Researcher: The target is an HTH cro/C1-type domain-containing protein from Alphaproteobacteria.

Target sequence: MADLPDDWDDAPEFDATNSADPDAAGMLKVSRAVLGLTQQRLADLMDIPLATLRNWEQRRTVPDDAARTLITLLFRHPREVAAMLETDRAA

Starting nanobody, numbered sequentially: QVQLVETGGGLVQAGGSLRLSCAASGNIFSGHSLGWYRQAPGKQRELVAAILSNGKTLYADSVQGRFTISRDNAKNAVYLQMNSLTPEDTAVYFCNAFDLGASPSSPSPLYWGQGTQVTVSS

Folding the sequences together gives this model.
């Protein structure tokens, strides 16, 4: 079962919906759950106000491009990004 | 390469139930977390539920108490039981496996399958 036929990947791809990252709220919630953090702890790690993080998770506001980039990195590599942020803060 | 295939969608009346299944190629489920997301036309894909490698579950506020995520590592499968459906649950549902605490040596690309359509009529 590990070896798929070579033509398995030839299926037509959908438009952008097959490659889209989730919304920022979803990415934040998953990242917090993976890291075992409260909203307060994640806000502290990201050096943002708690209210800002809560607003993003509730989809009341949308992060700017730079914040969304960080959130996306955190979602894709939660432990690695969190470790880098913790090291920087501990210095 | 990991490929994920969603099944179990369909048309259902409000108040009804559906059970979605997601099968994966390869043996990735025991080492990864799994998630269900949904996307309605014109909206961003949103988290519905996730089940982490340690068994912890989380849910979007809008589905808490109505949906249940589960996994069967022996079958390389993840499931979403959806009860008390409303028309607002209408969407294409996607599963994924995501890299959780992997060192740089075990990246897991984020892939979405074709999705499965769930339509809830009033």
């Amino acid at each position: 079962m590990a070896d798929l036929p070579d033509d398995w990947d030839d299926a037509p791809e959908f438009d952008a919906t097959n490659s889209a990252d989730p919304d920022a709220a979803g990415m934040l919630k998953v990242s917090r759950a993976v890291l075992g953090l409260t909203q307060q702890r994640l806000a502290d790690l990201m050096d943002i106000p708690l209210a800002t993080l809560r607003n993003w998770e509730q989809r009341r506001t949308v992060p700017d491009d730079a914040a969304r980039t960080l959130i996306t990195l955190l979602f894709r590599h939660p432990r690695e990004v969190a470790a880098m942020l913790e090291t920087d803060r501990a210095a | 390469q990991v490929q994920l295939v969603e099944t179990g969608g369909g048309l259902v009346q409000a108040g009804g139930s559906l059970r979605l299944s997601c099968a994966a190629s390869g043996n990735i489920f025991s080492g990864h977390s799994l998630g269900w997301y949904r996307q309605a036309p014109g909206k961003q894909r949103e988290l519905v539920a996730a089940i982490l490698s340690n068994g912890k579950t989380l849910y979007a506020d809008s589905v808490q108490g109505r949906f249940t995520i589960s996994r069967d590592n022996a079958k390389n499968a993840v499931y979403l039981q959806m009860n008390s459906l409303t028309p607002e649950d209408t969407a294409v549902y996607f599963c994924n496996a995501f890299d959780l605490g992997a060192s740089p040596s075990s990246p897991s690309p984020l892939y979405w399958g074709q999705g499965t359509q769930v339509t809830v009529s009033s």

Modeller: All structures and binding outcomes here are computed predictions rather than measurements.

Researcher: The first mutant carries L100I and P104R in the binder's CDR3, where L100 touches target V34 and P104 touches target E80. What happens?

Modeller: Predicted affinity is lower. No reliable binding geometry emerges, leaving the cause unclear.

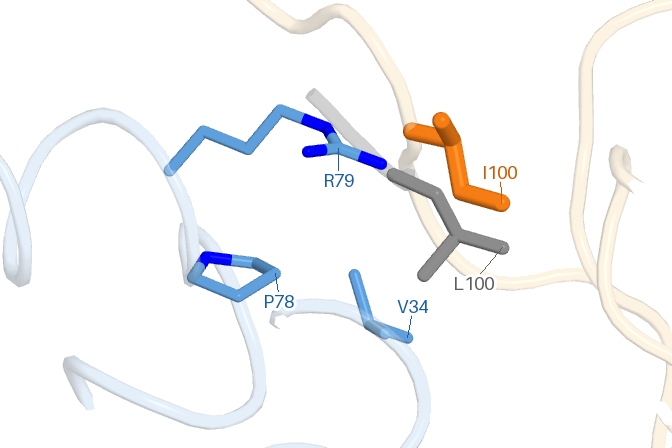
L100I overlaid near target V34, P78 and R79, with the old side chain gray, the new orange and the target blue. The close-ups each come from a single predicted structure, whose polar contacts are dashed; a bond that most other predictions lack is treated as absent in the text.

Researcher: What about L52F with L110G? L52, in CDR2, rests on target A33 and V34, and L110, in CDR3, on target F75.

Modeller: The calculation disfavors the pair, and the placement is uncertain. Added bulk at 52 or the lost side chain at 110 could be responsible.

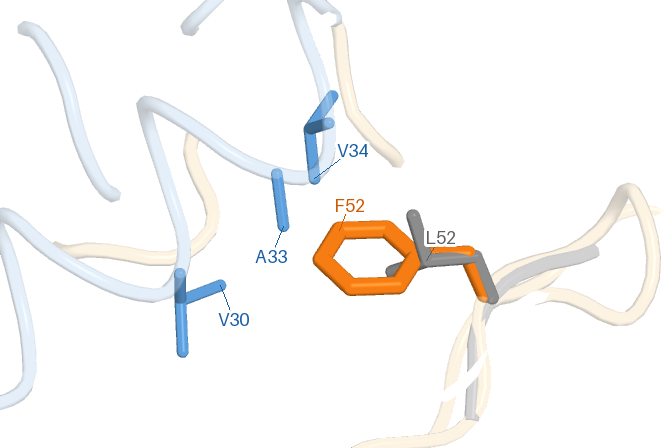
L52F overlaid near target V30, A33 and V34.

Researcher: And P104I with P109A? P104 meets target E80, while P109 has no lasting contact.

Modeller: This mutant is predicted to bind more tightly and becomes the parent sequence. The binder shifts, with I104 against target H77 and A109 still free. Replacing prolines may let CDR3 settle differently, but neither edit is tested alone.

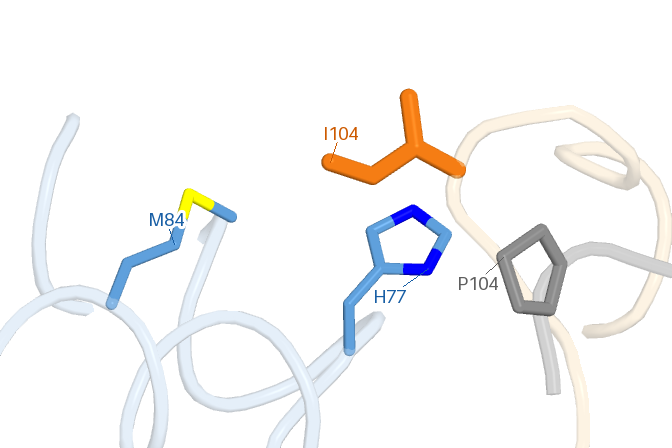
P104I near target H77 and M84.

Researcher: Next come L100G and L110R. L100 lies against target V34, and L110 now only grazes target D21 and F75.

Modeller: The modelled interaction gets much weaker, with no dependable pose. Trading two hydrophobic side chains for flexibility and charge may be costly.

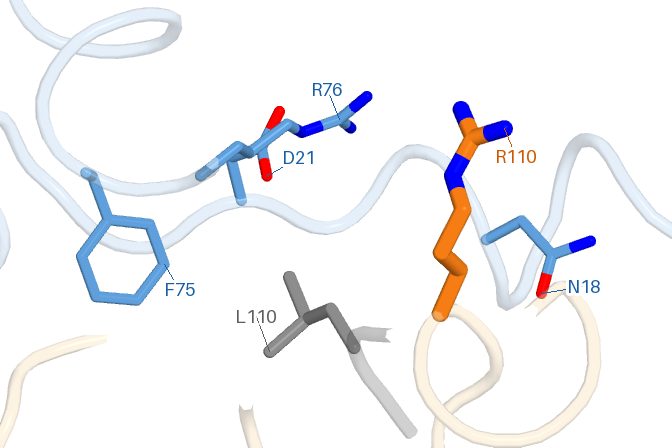
L110R overlaid near target N18, D21, F75 and R76.

Researcher: How about L58M, F98L and S103R? L58, in CDR2, touches target V30. In CDR3, F98 sits against target F75, R76 and P78, and S103 brushes target H77 and E80.

Modeller: Predicted affinity is far lower. Without a trustworthy complex, no single edit can be blamed.

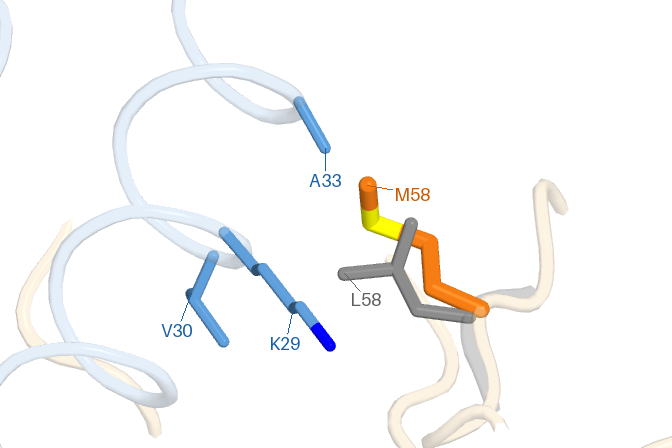
L58M overlaid near target K29, V30 and A33.

Researcher: What about F98W, L100V and G101K? F98 and L100 have those same partners, and G101 has none.

Modeller: Predicted binding is about unchanged, so the parent sequence stays. W98 spans target V30, V34, F75 and P78, V100 meets V34 and P78, and K101 skims R79. The exchanged hydrophobic contacts seem roughly equivalent.

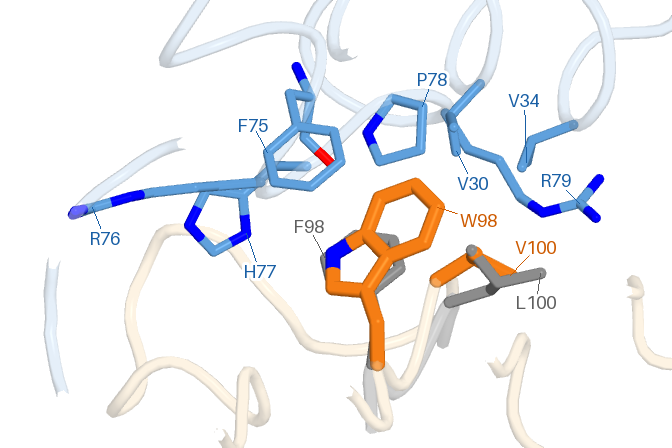
F98W and L100V near target V30, V34 and F75 through R79.

Researcher: And G101S with L110T? G101 is free, and L110 grazes target D21 and F75.

Modeller: The calculation is essentially indifferent. S101 stays free and T110 brushes target F75 and R76, suggesting that these peripheral positions tolerate small polar residues.

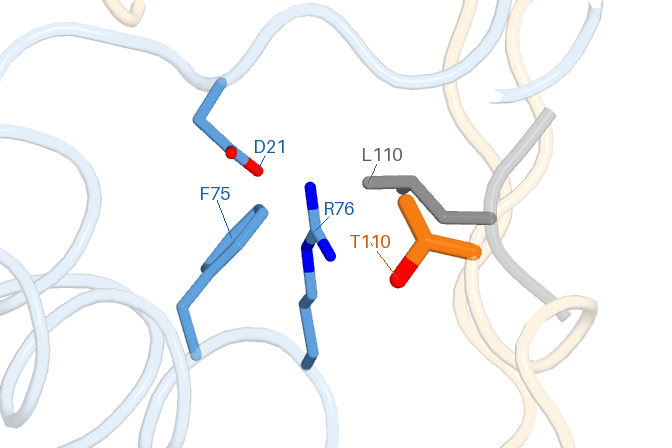
L110T near target D21, F75 and R76.

Researcher: What does L58V do alone? L58 leans on target V30.

Modeller: It is predicted to boost binding and joins the parent sequence. V58 lies against target K29, and binder K56 gains contact with target A33. The shorter side chain may let CDR2 sit closer to that helix.

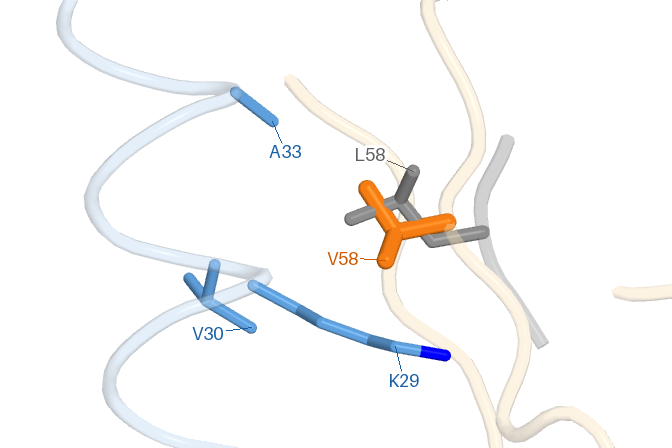
L58V near target K29, V30 and A33.

Researcher: Now take F98L with L100P. F98 covers target F75, R76 and P78, and L100 touches target V34.

Modeller: The calculation strongly disfavors this mutant and finds no convincing pose. Losing the aromatic ring while constraining the backbone may leave the loop poorly supported.

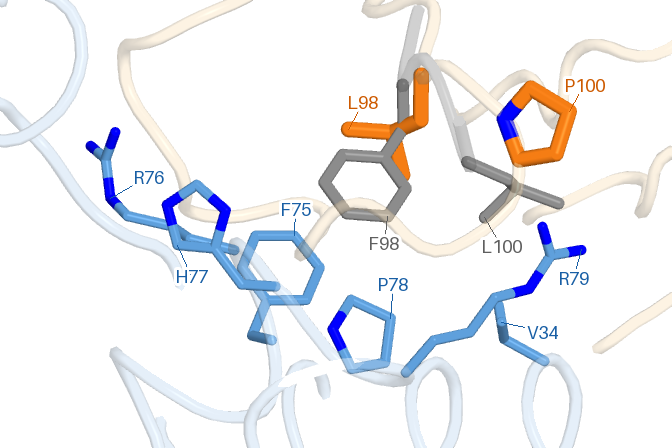
F98L and L100P overlaid near target V34 and F75 through R79.

Researcher: What about F98I, L100R and S105A? F98 and L100 start as before, and S105, also in CDR3, skims target P5.

Modeller: This mutant is predicted to bind much more weakly, with its placement unresolved. A charge beside hydrophobic target V34 is one possible cause.

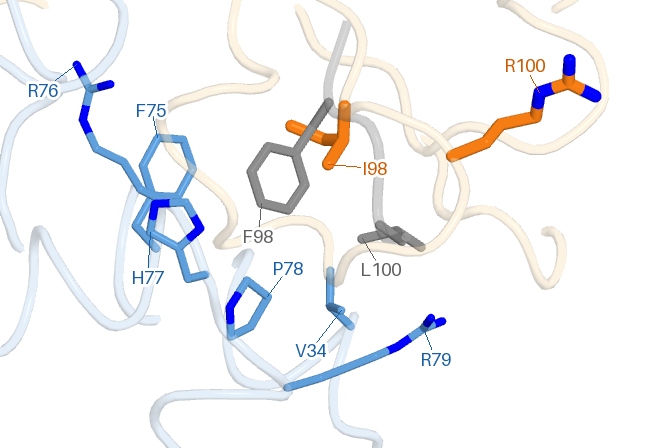
L100R and F98I overlaid near target V34 and F75 through R79.

Researcher: And L52Q alone, at the contact with target A33 and V34?

Modeller: Predicted affinity is far lower, and no pose is reliable. Those nonpolar side chains offer glutamine's amide no hydrogen-bond partner, which probably explains the loss.

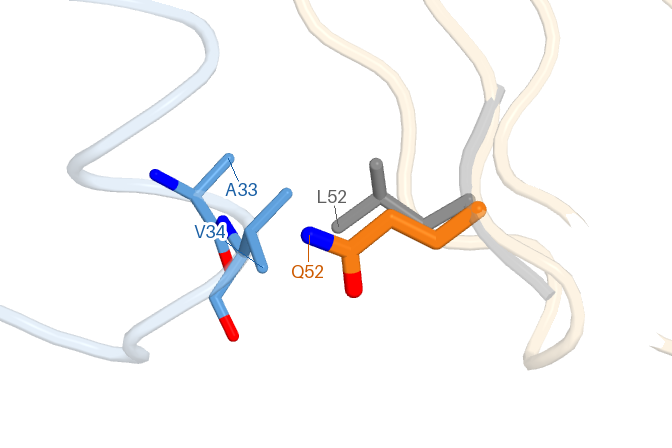
L52Q overlaid near target A33 and V34.

Researcher: Suppose S33V accompanies F98L and L100P. S33, in CDR1, has no regular partner, F98 meets target F75, R76 and P78, and L100 meets target V34.

Modeller: The modelled interaction gets much stronger, making this the parent sequence. V33 lightly touches target V30 and V34, and L98 rests on target R76. The P100 backbone hydrogen-bonds to the backbone of target R79, and the S103 backbone to target H77. Only S33V separates this from the strongly disfavored F98L and L100P mutant, so it makes the difference in this setting. Its slight contacts hardly explain that, so perhaps it supports the rearranged CDR3.

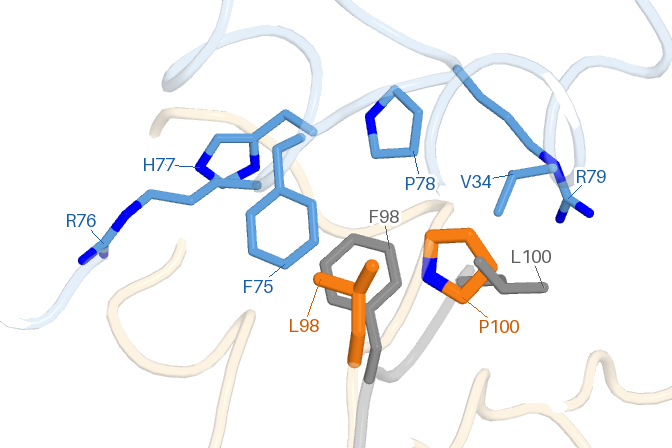
F98L and L100P near target V34 and F75 through R79.

Researcher: What about D99T with I104K in CDR3? D99 brushes target R76. I104 lies against target H77, E80 and M84, and its backbone hydrogen-bonds to E80.

Modeller: The pair is predicted to diminish binding. Neither new residue holds a contact, and the backbone bonds from binder P100 and A102 to target R79 and H77 disappear. Lysine forms no salt bridge with E80, and the loop seems to lose its seating.

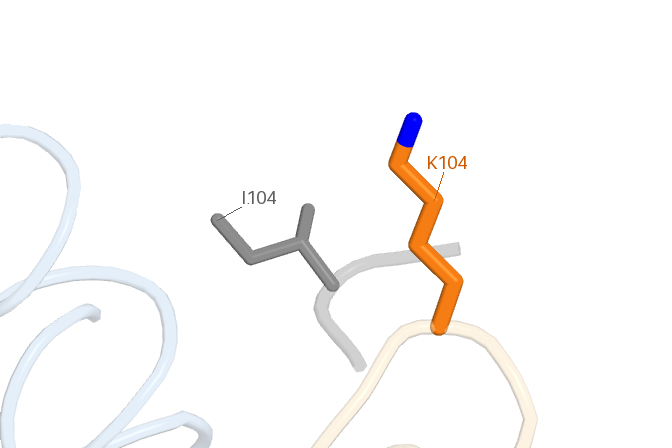
I104K, with no target residue close enough to draw.

Researcher: And L98W, I104L and L110Y? L98 touches target R76, I104 has those same partners, and L110 grazes target F75.

Modeller: Predicted affinity is far lower. L104 keeps isoleucine's contacts, W98 spreads over target V30, V34, F75 and P78, and Y110 hydrogen-bonds to target D21. Yet P100 loses its bond to target R79. The larger rings may push the loop out of register.

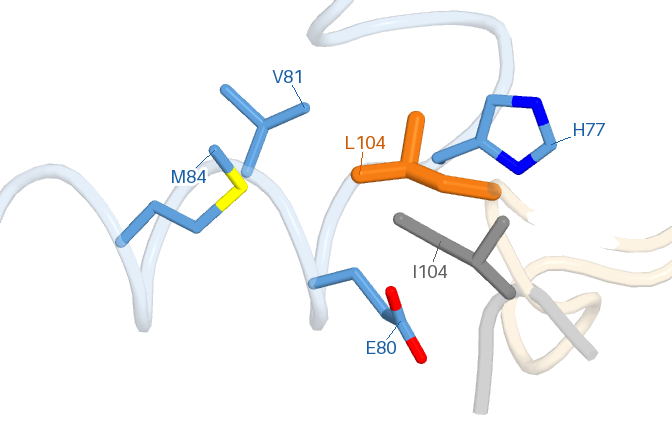
I104L near target H77, E80, V81 and M84.

Researcher: How do L52I and I104T fare? L52 meets target A33 and V34, and I104 meets target H77, E80 and M84.

Modeller: Predicted affinity is about the same, so the parent sequence stands. I52 preserves leucine's contacts. T104 gives up target M84 but adds a hydrogen bond to E80, possibly an even trade.

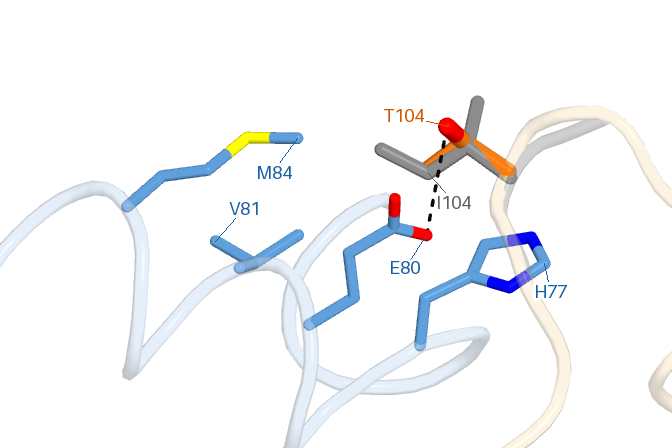
I104T near target H77, E80, V81 and M84.

Researcher: What about L52F by itself, replacing the leucine on target A33 and V34?

Modeller: It is predicted to bind much more weakly. F52 reaches target V30 as well, but L98 leaves target R76, and P100 and A102 lose their backbone bonds. The ring probably displaces the binder enough to disturb CDR3.

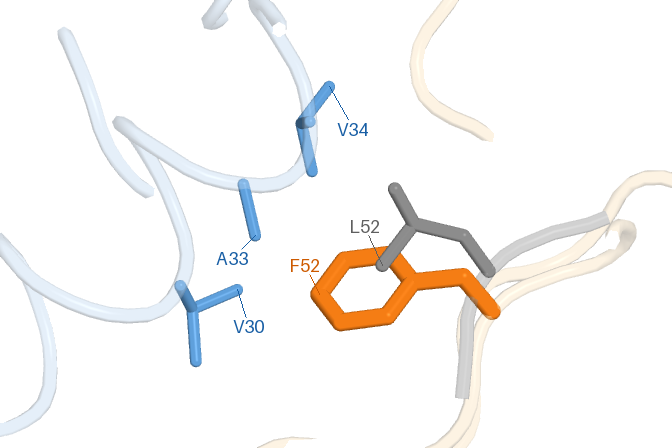
L52F near target V30, A33 and V34.

Researcher: And P100S? The proline's backbone bonds to that of target R79.

Modeller: The calculation disfavors it. S100 touches target P78 and still hydrogen-bonds to R79, though no longer backbone to backbone, while framework Q44 loses target P22. Proline's rigidity may help hold this version of the loop in shape.

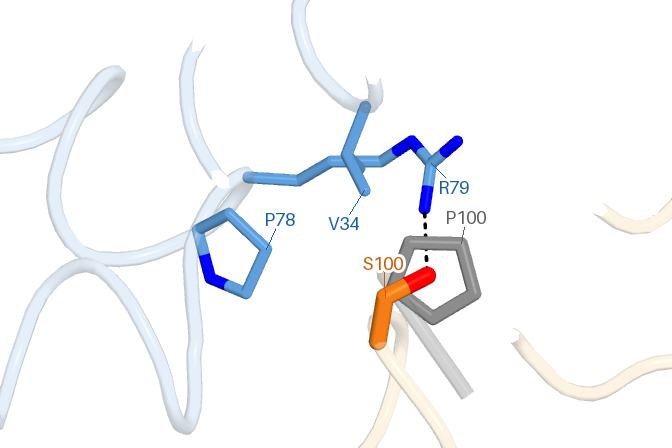
P100S near target V34, P78 and R79.

Researcher: What about A50V, P100Y and S103N? A50, in CDR2, grazes target V30, P100 bonds to target R79, and S103 hydrogen-bonds to target H77 and E80.

Modeller: The modelled interaction gets weaker. V50 presses on target V30 and Y100 on target V34, R76 and P78, but N103 merely brushes E80. The added packing apparently fails to repay the lost hydrogen bonds.

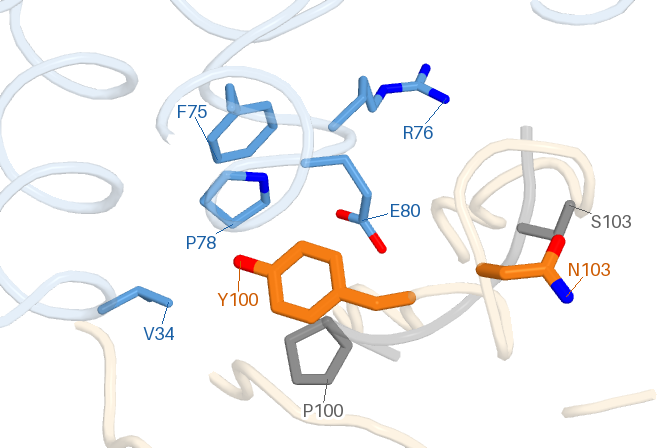
P100Y and S103N near target V34, F75, R76, P78 and E80.

Researcher: Which design comes out best overall?

Modeller: The one carrying S33V, L58V, F98L, L100P, P104I and P109A, predicted to bind far more tightly than the start.

Its sequence: QVQLVETGGGLVQAGGSLRLSCAASGNIFSGHVLGWYRQAPGKQRELVAAILSNGKTVYADSVQGRFTISRDNAKNAVYLQMNSLTPEDTAVYFCNALDPGASISSPSALYWGQGTQVTVSS

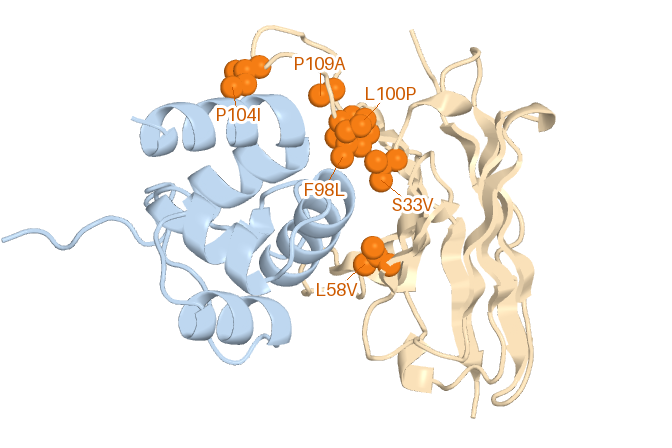
The final complex, with the target pale blue, the binder pale orange and the changed side chains as orange spheres.

Researcher: What does this target want from a binder?

Modeller: The predictions favor compact aliphatic side chains against the target helix bearing K29, V30, A33 and V34: leucine or isoleucine at binder 52, valine at 58 and framework L47.

Along target R76 to M84, they favor CDR3 backbone hydrogen bonds from P100, A102, S103 and I104, with serine's hydroxyl reaching target E80. Leucine at 98 and proline at 100 are favored in company with valine at 33. Position 104 suits isoleucine, and apparently threonine.

The unedited framework supplies the rest. Y37, Q44 and W112 surround target P22, the R45 and L47 backbones bond to target D23, and E46 and D61 form salt bridges with target R59 and K29, respectively.

The predictions advise against phenylalanine or glutamine at 52, and against bulk that gains packing at the expense of CDR3's backbone hydrogen bonds.